The target was a YolD-like family protein from Staphylococcus.

Target sequence: MPEQFERLHQYAVDQTKIERPILSEDQIHELNQQIHIAFQEQCPIRVRYFKGGWIQTIKMMPDKINYLDQVLIGINLKQQQQIKLSLLDIVQITLCRNAS

Starting minibinder sequence: SPMILAIMAFIFRLIKGGKVSEKDFEKLRQQYEQVKGSNPKAARLVSDLISELENAKSDKERKKVNLKYLTKFFDLDEEEEAANQ

Co-folded model of the target and the binder:
């Protein structure tokens, strides 16, 4: 019965997945504004991004954008290591100092 | 806390630069003096950071130390912000 347990687990996961959010022009503009301020001020950010049917949230110190690969690069503050996030996956950026 | 965020920004610059000069140690000691009277937890973290950077044997080790303390200062800032809610 291992195959049926695995199928029930996979079915439960599929029922909770969401489709990739489509951002409005105003939302994209806000993302660009927030990331530029974060780079200028060297401020930690909270990033919400789409991954595998879910919105994930991380806190990171942003470093740079690799425009060839279309990724935001920085340091994941909870894992103490570099992280690369696709710009297409990002749905919200908030400066940590403003979140207080 | 503006002081903790300023310390984090300085640590981040050290991570990007890849080295820790004697001027950088002097800046960290100044930051220790700035917080020791008002924020003992931050002062402890700055003191520990200085000690670990001094004991590190390579730029790779110093980068790992700076990464560790970047997180420790962020956690402290979050803890203090939550206490003020």
């Amino acid at each position: 019965m291992p195959e049926q347990f695995e199928r029930l687990h996979q079915y439960a996961v599929d029922q909770t997945k969401i489709e990739r959010p489509i951002l409005s022009e105003d939302q994209i503009h806000e993302l660009n504004q927030q990331i530029h301020i974060a780079f200028q001020e060297q401020c930690p950010i909270r990033v919400r991004y789409f991954k595998g049917g879910w919105i994930q949230t991380i806190k990171m110190m942003p470093d740079k954008i690799n425009y060839l690969d279309q990724v935001l690069i920085g340091i994941n503050l909870k894992q103490q290591q570099q992280i690369k996030l696709s710009l297409l996956d990002i749905v919200q950026i908030t400066l940590c100092r403003n979140a207080s | 806390s503006p002081m903790i965020l300023a310390i984090m920004a300085f640590i981040f610059r050290l991570i990007k630069g890849g080295k820790v000069s004697e001027k950088d140690f002097e800046k960290l000691r100044q930051q220790y003096e700035q917080v020791k009277g008002s924020n003992p937890k931050a002062a402890r973290l700055v003191s520990d950071l200085i000690s670990e950077l001094e004991n590190a044997k390579s730029d790779k080790e110093r980068k790992k130390v700076n990464l560790k303390y970047l997180t420790k200062f962020f956690d402290l800032d979050e803890e203090e912000e939550a206490a003020n809610q």

All structures and effects described here are computed predictions, plausible but never verified by experiment.

The first variant was L67K+T71S: a far worse predicted binder than the starting design. Both positions lay on binder helix 4, where L67 had rested against target I75, and T71 had hydrogen-bonded to the backbone of target L77 while touching that residue and Q80. The variant could not be placed reliably on the target. A charge beside the nonpolar I75 seemed the likelier problem, since serine kept threonine's hydroxyl.

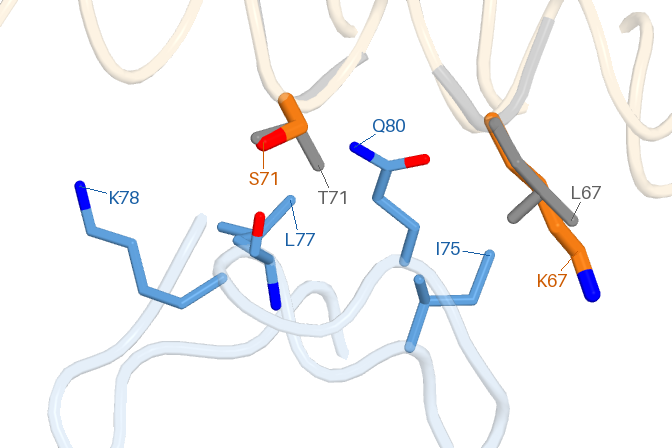
L67K+T71S laid onto the starting pose, with old side chains in gray, new ones in orange, and target I75, L77, K78 and Q80 in blue. In every panel, a dashed line is a polar contact in that particular model; the description keeps to bonds found in a majority of the models.

With F12M+T71I in the starting binder, predicted binding went down sharply, and no dependable pose emerged. F12, on binder helix 1, had sat against target M61, P62, D63 and I75. Methionine gave up that broad aromatic face, and isoleucine removed the hydroxyl at binder position 71. Either loss could have been responsible.

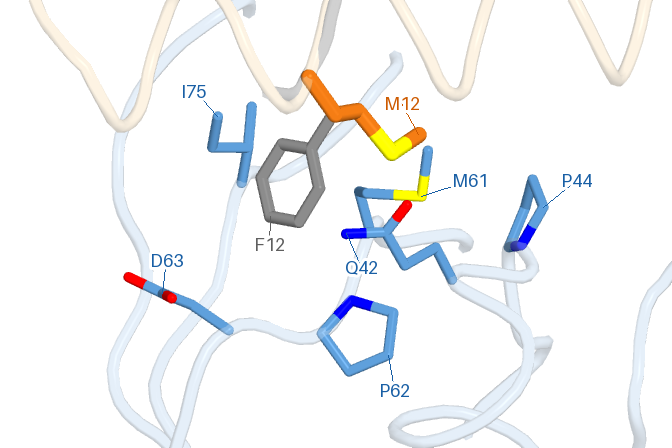
F12M overlaid on the starting pose, among target Q42, P44, M61, P62, D63 and I75.

Calculations indicated that S38E+T71S favored complex formation, and this variant replaced the starting design as the incumbent. Binder S71 kept the hydrogen bond to the target L77 backbone and the contact with Q80, but no longer nestled against L77, and binder F74 lost touch with target K78. Position 38, in a binder loop, had no steady target contact before or after. The contacts did not explain the gain, though the tolerance of S71 here pointed to L67K as the earlier liability.

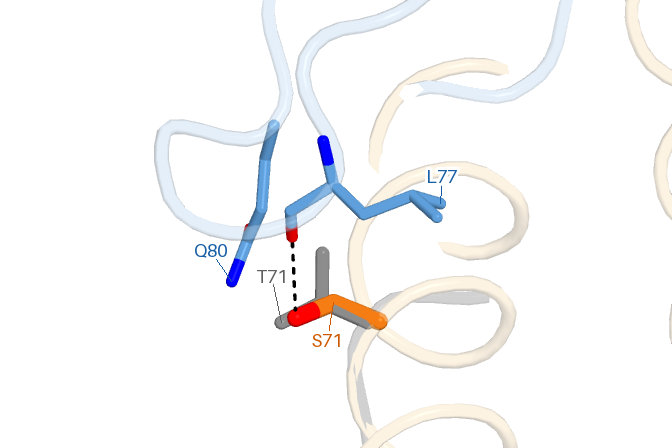
T71S beside target L77 and Q80.

Next, on the new incumbent, came M8L+L70Y: a much worse binder in the model, with no trustworthy placement. M8 on binder helix 1 had touched target P44, and L70 on helix 4 had lain against target I75 and L77. Tyrosine may have been too large and polar for that aliphatic patch, or branched leucine a poor substitute for flexible methionine.

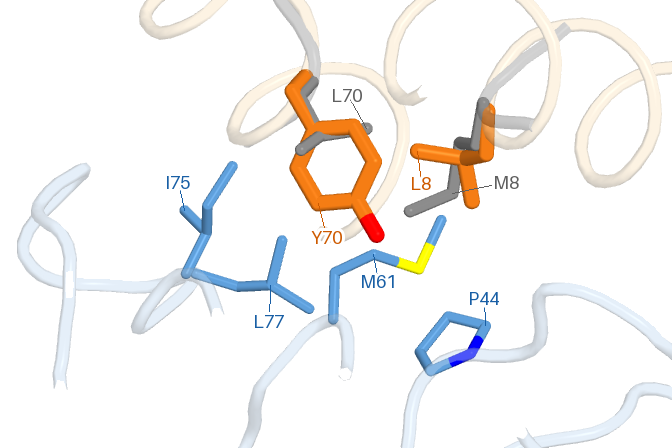
M8L+L70Y superimposed on the earlier pose, with target P44, M61, I75 and L77.

When E54K+F73M went into the binder, predicted binding stayed about where it was, so the incumbent was kept. Neither position 54 on helix 3 nor position 73 on helix 4 steadily contacted the target in either design. That probably explained why a charge reversal and the loss of a ring mattered so little.

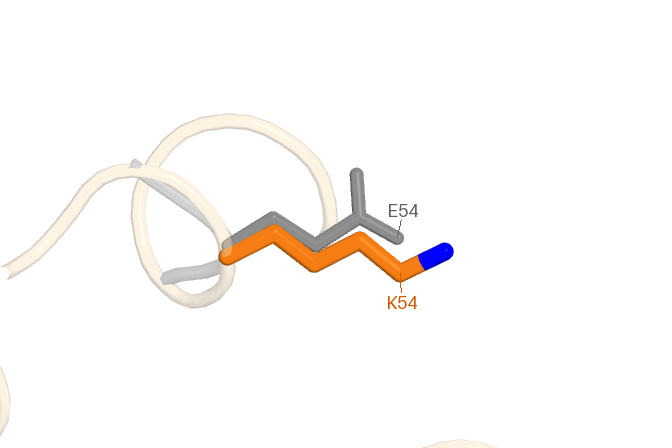
E54K, with no target residue close enough to be drawn.

The model indicated that I15E+F74M strongly disfavored complex formation, leaving the binder's position uncertain. On binder helix 4, F74 had met target P44, L77 and C96 as well as K59, a largely nonpolar setting that a thin methionine might have filled poorly. Binder I15 had no steady contact in the incumbent, but it had touched target I75 in the starting design, so a carboxylate there could also have hurt.

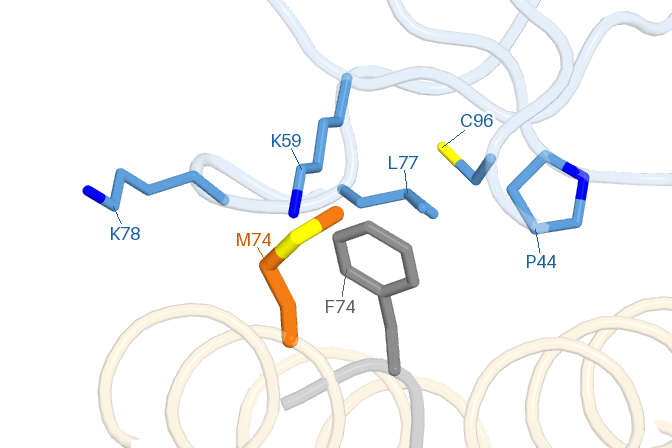
F74M surrounded by target P44, K59, L77, K78 and C96.

K16V+L67Y made a far poorer predicted binder, for which no credible complex was found. K16 on binder helix 1 had only grazed target Q42 and D63, whereas L67 had leaned on target I75. A bulky phenol may not have fitted where leucine did, although valine, a weak helix former, could have contributed too.

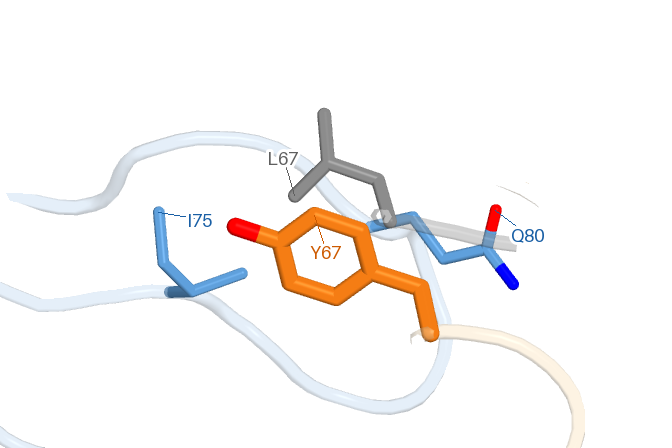
L67Y next to target I75 and Q80.

On introducing L70K+D77L, computed binding fell steeply and the pose became unreliable. Binder D77, on helix 4, had no lasting partner on the target, while L70 had covered target I75 and L77. The likelier cost was lysine's charge against those hydrocarbon side chains, which could offer nothing to replace the water around it.

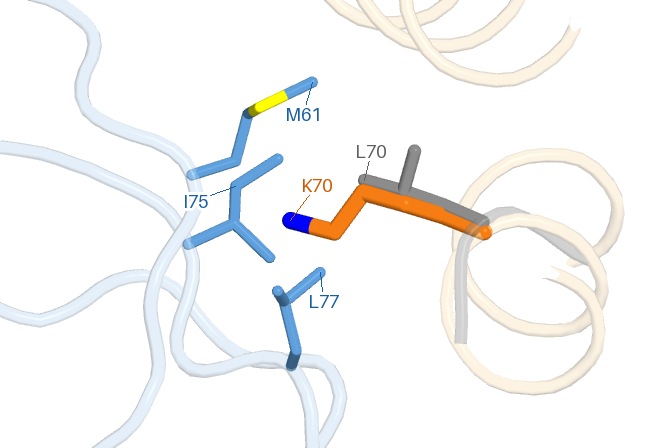
L70K laid onto the earlier pose, near target M61, I75 and L77.

By calculation, R13Q+K68H weighed heavily against complex formation, and no convincing arrangement remained. R13 on binder helix 1 had hydrogen-bonded to target Q42, and K68 on helix 4 had just brushed target Q80. Glutamine can also form hydrogen bonds, but it may have lacked the reach of arginine. The effect of the histidine could not be separated out.

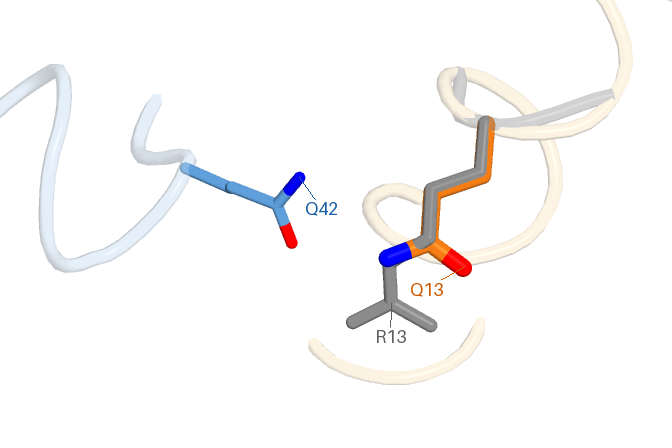
R13Q overlaid on the earlier pose, facing target Q42.

Then came L5W+K16Y: a much weaker binder by prediction, again without a settled pose. L5, near the start of binder helix 1, had fitted against target P44 and R97, and K16 had made only glancing contact with target Q42 and D63. Both mutations brought in large, rigid rings, which may have crowded this helix off the target.

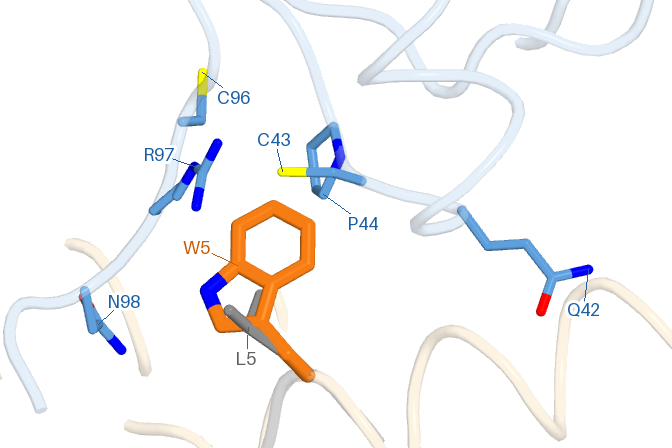
L5W superimposed on the earlier pose, with target Q42, C43, P44, C96, R97 and N98.

With G17R+D77W, predicted binding went up sharply, and both mutations joined S38E+T71S in the incumbent. Where aspartate had made no steady contact, binder W77 now lay against target C96 and R97. An indole suits such a spot, offering a wide face to both a sulfur and an arginine side chain. Position 17 on binder helix 1 stayed out of steady contact, so tryptophan was the more plausible source of the gain, though it was never tested alone. Elsewhere, binder M8 gained contact with target L77 and binder F74 regained target K78. Binder A9 eased away from target Q42, and binder E78 stopped pressing against target K59 while keeping their salt bridge.

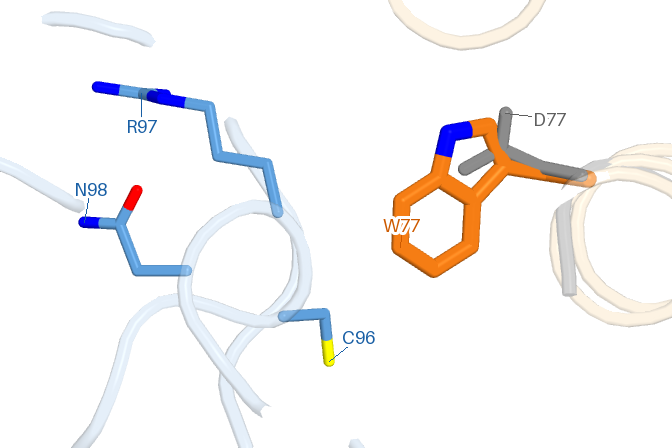
D77W alongside target C96, R97 and N98.

Calculations showed F12A+F74R strongly disfavoring the complex relative to this new incumbent, with no reliable docking. Binder F12 had covered target M61, P62, D63 and I75, and binder F74 had contacted target P44, K59, L77, K78 and C96. Alanine presumably left a gap at the first site, while arginine brought a positive charge toward the target lysines at the second.

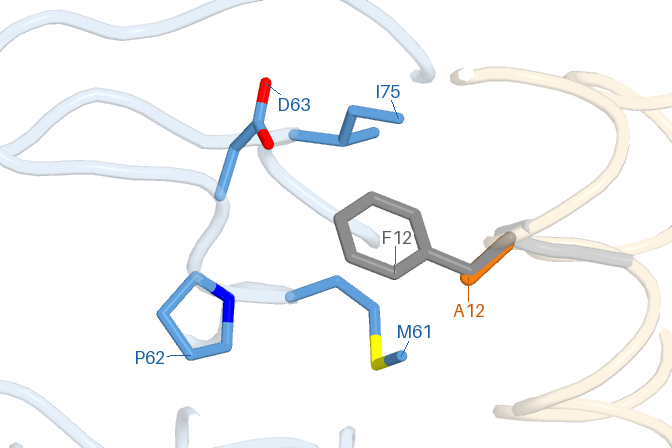
F12A laid onto the earlier pose, by target M61, P62, D63 and I75.

A9L+K16R gave a worse predicted binder, despite new contacts on helix 1. Binder L9 settled against target Q42, which alanine had scarcely reached, and R16 added a salt bridge to the contact that lysine had made with target D63. Binder E78 also closed in on target K59 again. However, binder L5, M8 and L70 lost their contacts with target P44, L77 and M61, respectively. The larger side chains may have shifted the binder, trading nonpolar packing for less valuable contacts with polar residues.

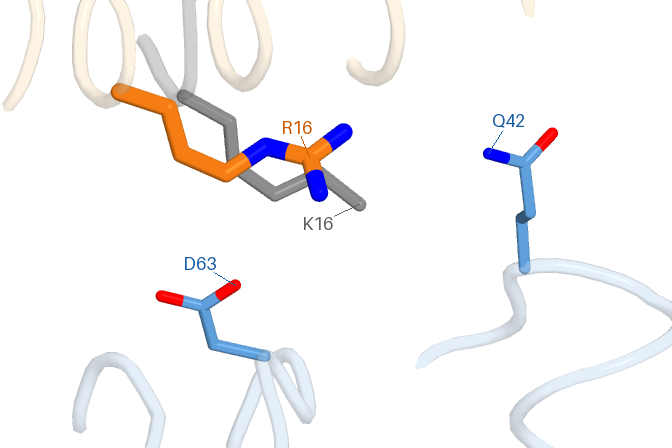
K16R near target Q42 and D63.

Once S71V+E78D was made on helix 4, modelled binding dropped a long way. Binder V71 touched target L77 and Q80 but, having no hydroxyl, lost the hydrogen bond to the L77 backbone. Binder D78 kept the salt bridges that glutamate had made with target K59 and K78, while binder F74 lost contact with K78. The missing hydrogen bond was the most obvious suspect, although the shorter acid might also have strained the fit.

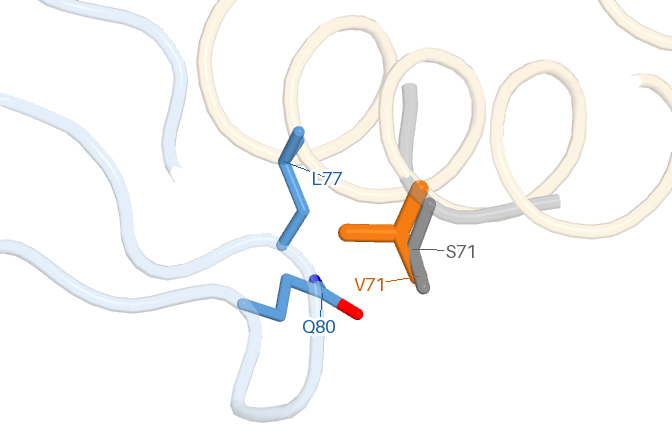
S71V beside target L77 and Q80.

The computation indicated that L70S+W77M greatly disfavored association, and it yielded no well-defined complex. In the incumbent, binder L70 had spanned target M61, I75 and L77, and binder W77 had covered target C96 and R97. A small, polar serine and a narrow methionine both offered less nonpolar surface, and either or both could have loosened helix 4's hold.

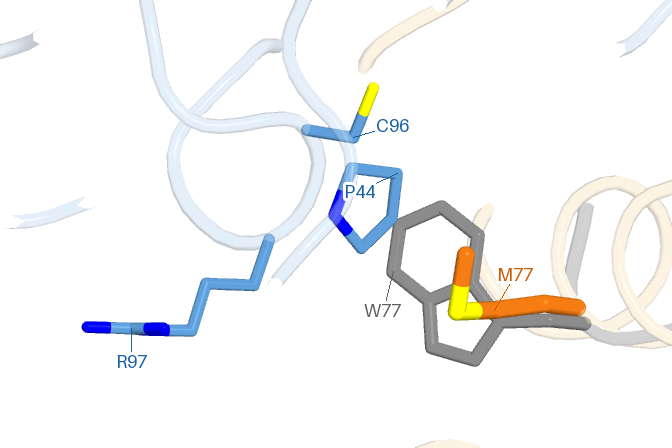
W77M overlaid on the earlier pose, with target P44, C96 and R97.

Another variant was L67M+F74Y: a worse binder as computed. Binder M67 kept leucine's contact with target I75 and also reached Q81, while Y74 met the same target residues as phenylalanine had. The contacts alone therefore did not account for the decline. Partly burying the new hydroxyl, or immobilizing a flexible methionine, might have carried a cost.

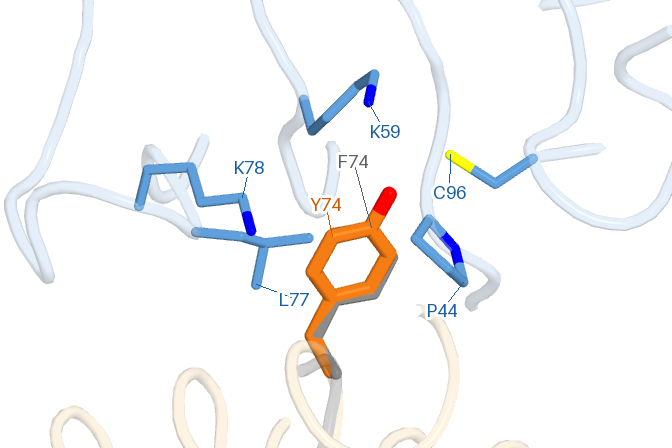
F74Y among target P44, K59, L77, K78 and C96.

With L67I+F74L in place, expected binding went far down, and the binder could not be positioned with any certainty. Both replacements were hydrophobic, so shape apparently mattered as well. Leucine lacked the flat ring that binder F74 had set against target P44, L77 and their neighbors, and beta-branched isoleucine may have met target I75 at a poorer angle.

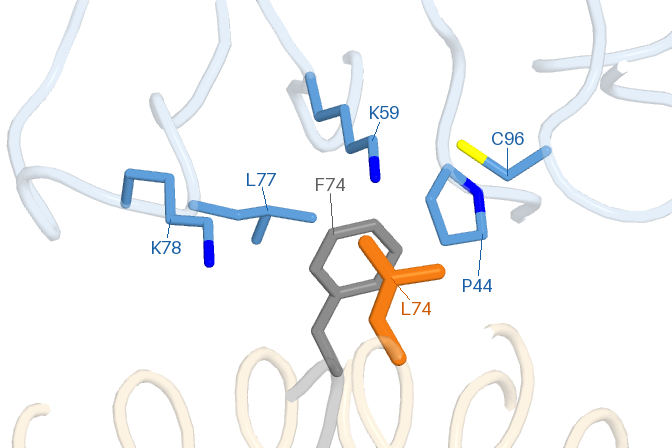
F74L from L67I+F74L, with target P44, K59, L77, K78 and C96.

Modelling indicated that L67Q+F74L strongly disfavored complex formation, with no secure pose. This time a polar amide replaced the binder leucine next to target I75. The shared F74L made loss of the ring a reasonable common explanation, but both variants also altered position 67, so it remained unproven.

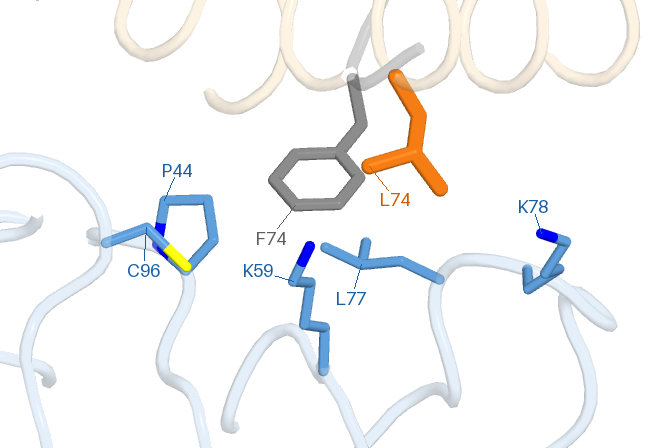
F74L from L67Q+F74L, near target P44, K59, L77, K78 and C96.

K16A+F74D was a far worse predicted binder, and it had no dependable binding mode. Binder K16 had rested against target D63, and alanine removed both its reach and its complementary charge. Aspartate at binder position 74 might have seemed a match for target K59 and K78, but it probably could not replace a ring against target P44, L77 and C96.

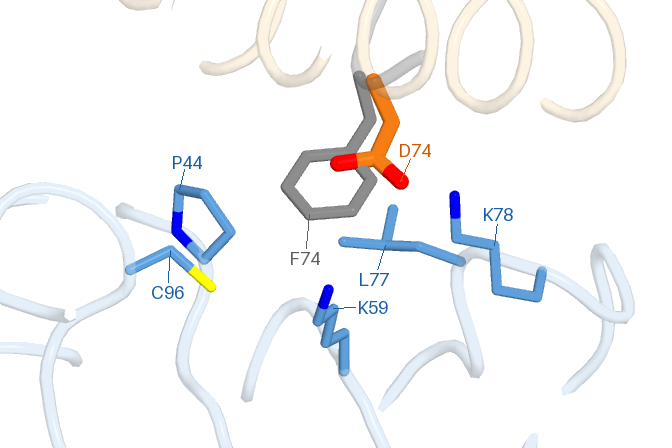
F74D laid onto the earlier pose, amid target P44, K59, L77, K78 and C96.

The best design overall carried S38E+T71S and G17R+D77W. It was predicted to bind far better than the starting design, and its interface was modelled with confidence.

Final sequence: SPMILAIMAFIFRLIKRGKVSEKDFEKLRQQYEQVKGENPKAARLVSDLISELENAKSDKERKKVNLKYLSKFFDLWEEEEAANQ

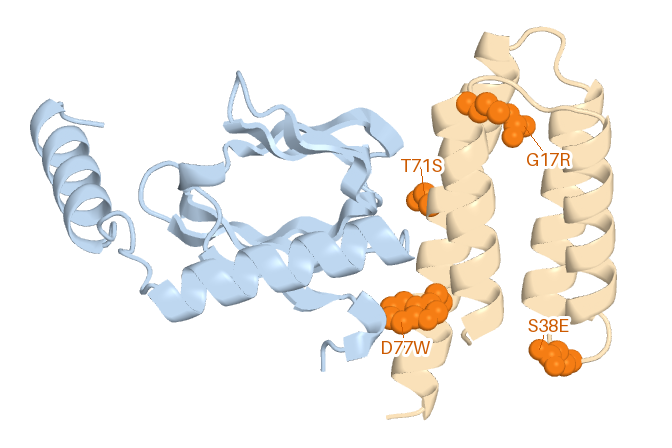
The whole final complex, with the target in pale blue, the binder in pale orange, and side chains that differ from the start as orange spheres.

Taken together, the predictions favored a binder presenting a closely fitted nonpolar face from helices 1 and 4. That meant phenylalanine at binder position 12 against target M61, P62, D63 and I75, and another at 74 against target P44, K59, L77, K78 and C96. Leucines at 67 and 70 covered the area around target I75, with binder L5, M8 and I15 adding contacts to target P44, L77 and I75, respectively. The largest predicted gain came with tryptophan at 77, introduced alongside R17, which extended this face over target C96 and R97.

Around that core, the favored design had a small hydroxyl side chain at binder position 71 to bond with the target L77 backbone. It also kept binder R13 for target Q42, binder K16 for target D63, and acids at 75 and 78 for target K78, with the latter also reaching K59.

The predictions argued against charged or small polar residues in the nonpolar core, against losing the hydroxyl at 71, and against extra bulk at binder positions 5, 9, 16, 67 and 70. Every variant that replaced F74 or L67 fared worse, even when the swap was conservative. Because the mutations came in pairs, these position-by-position preferences remained inferences, but the pattern favored keeping the core intact and adding contact at its edge near target C96 and R97.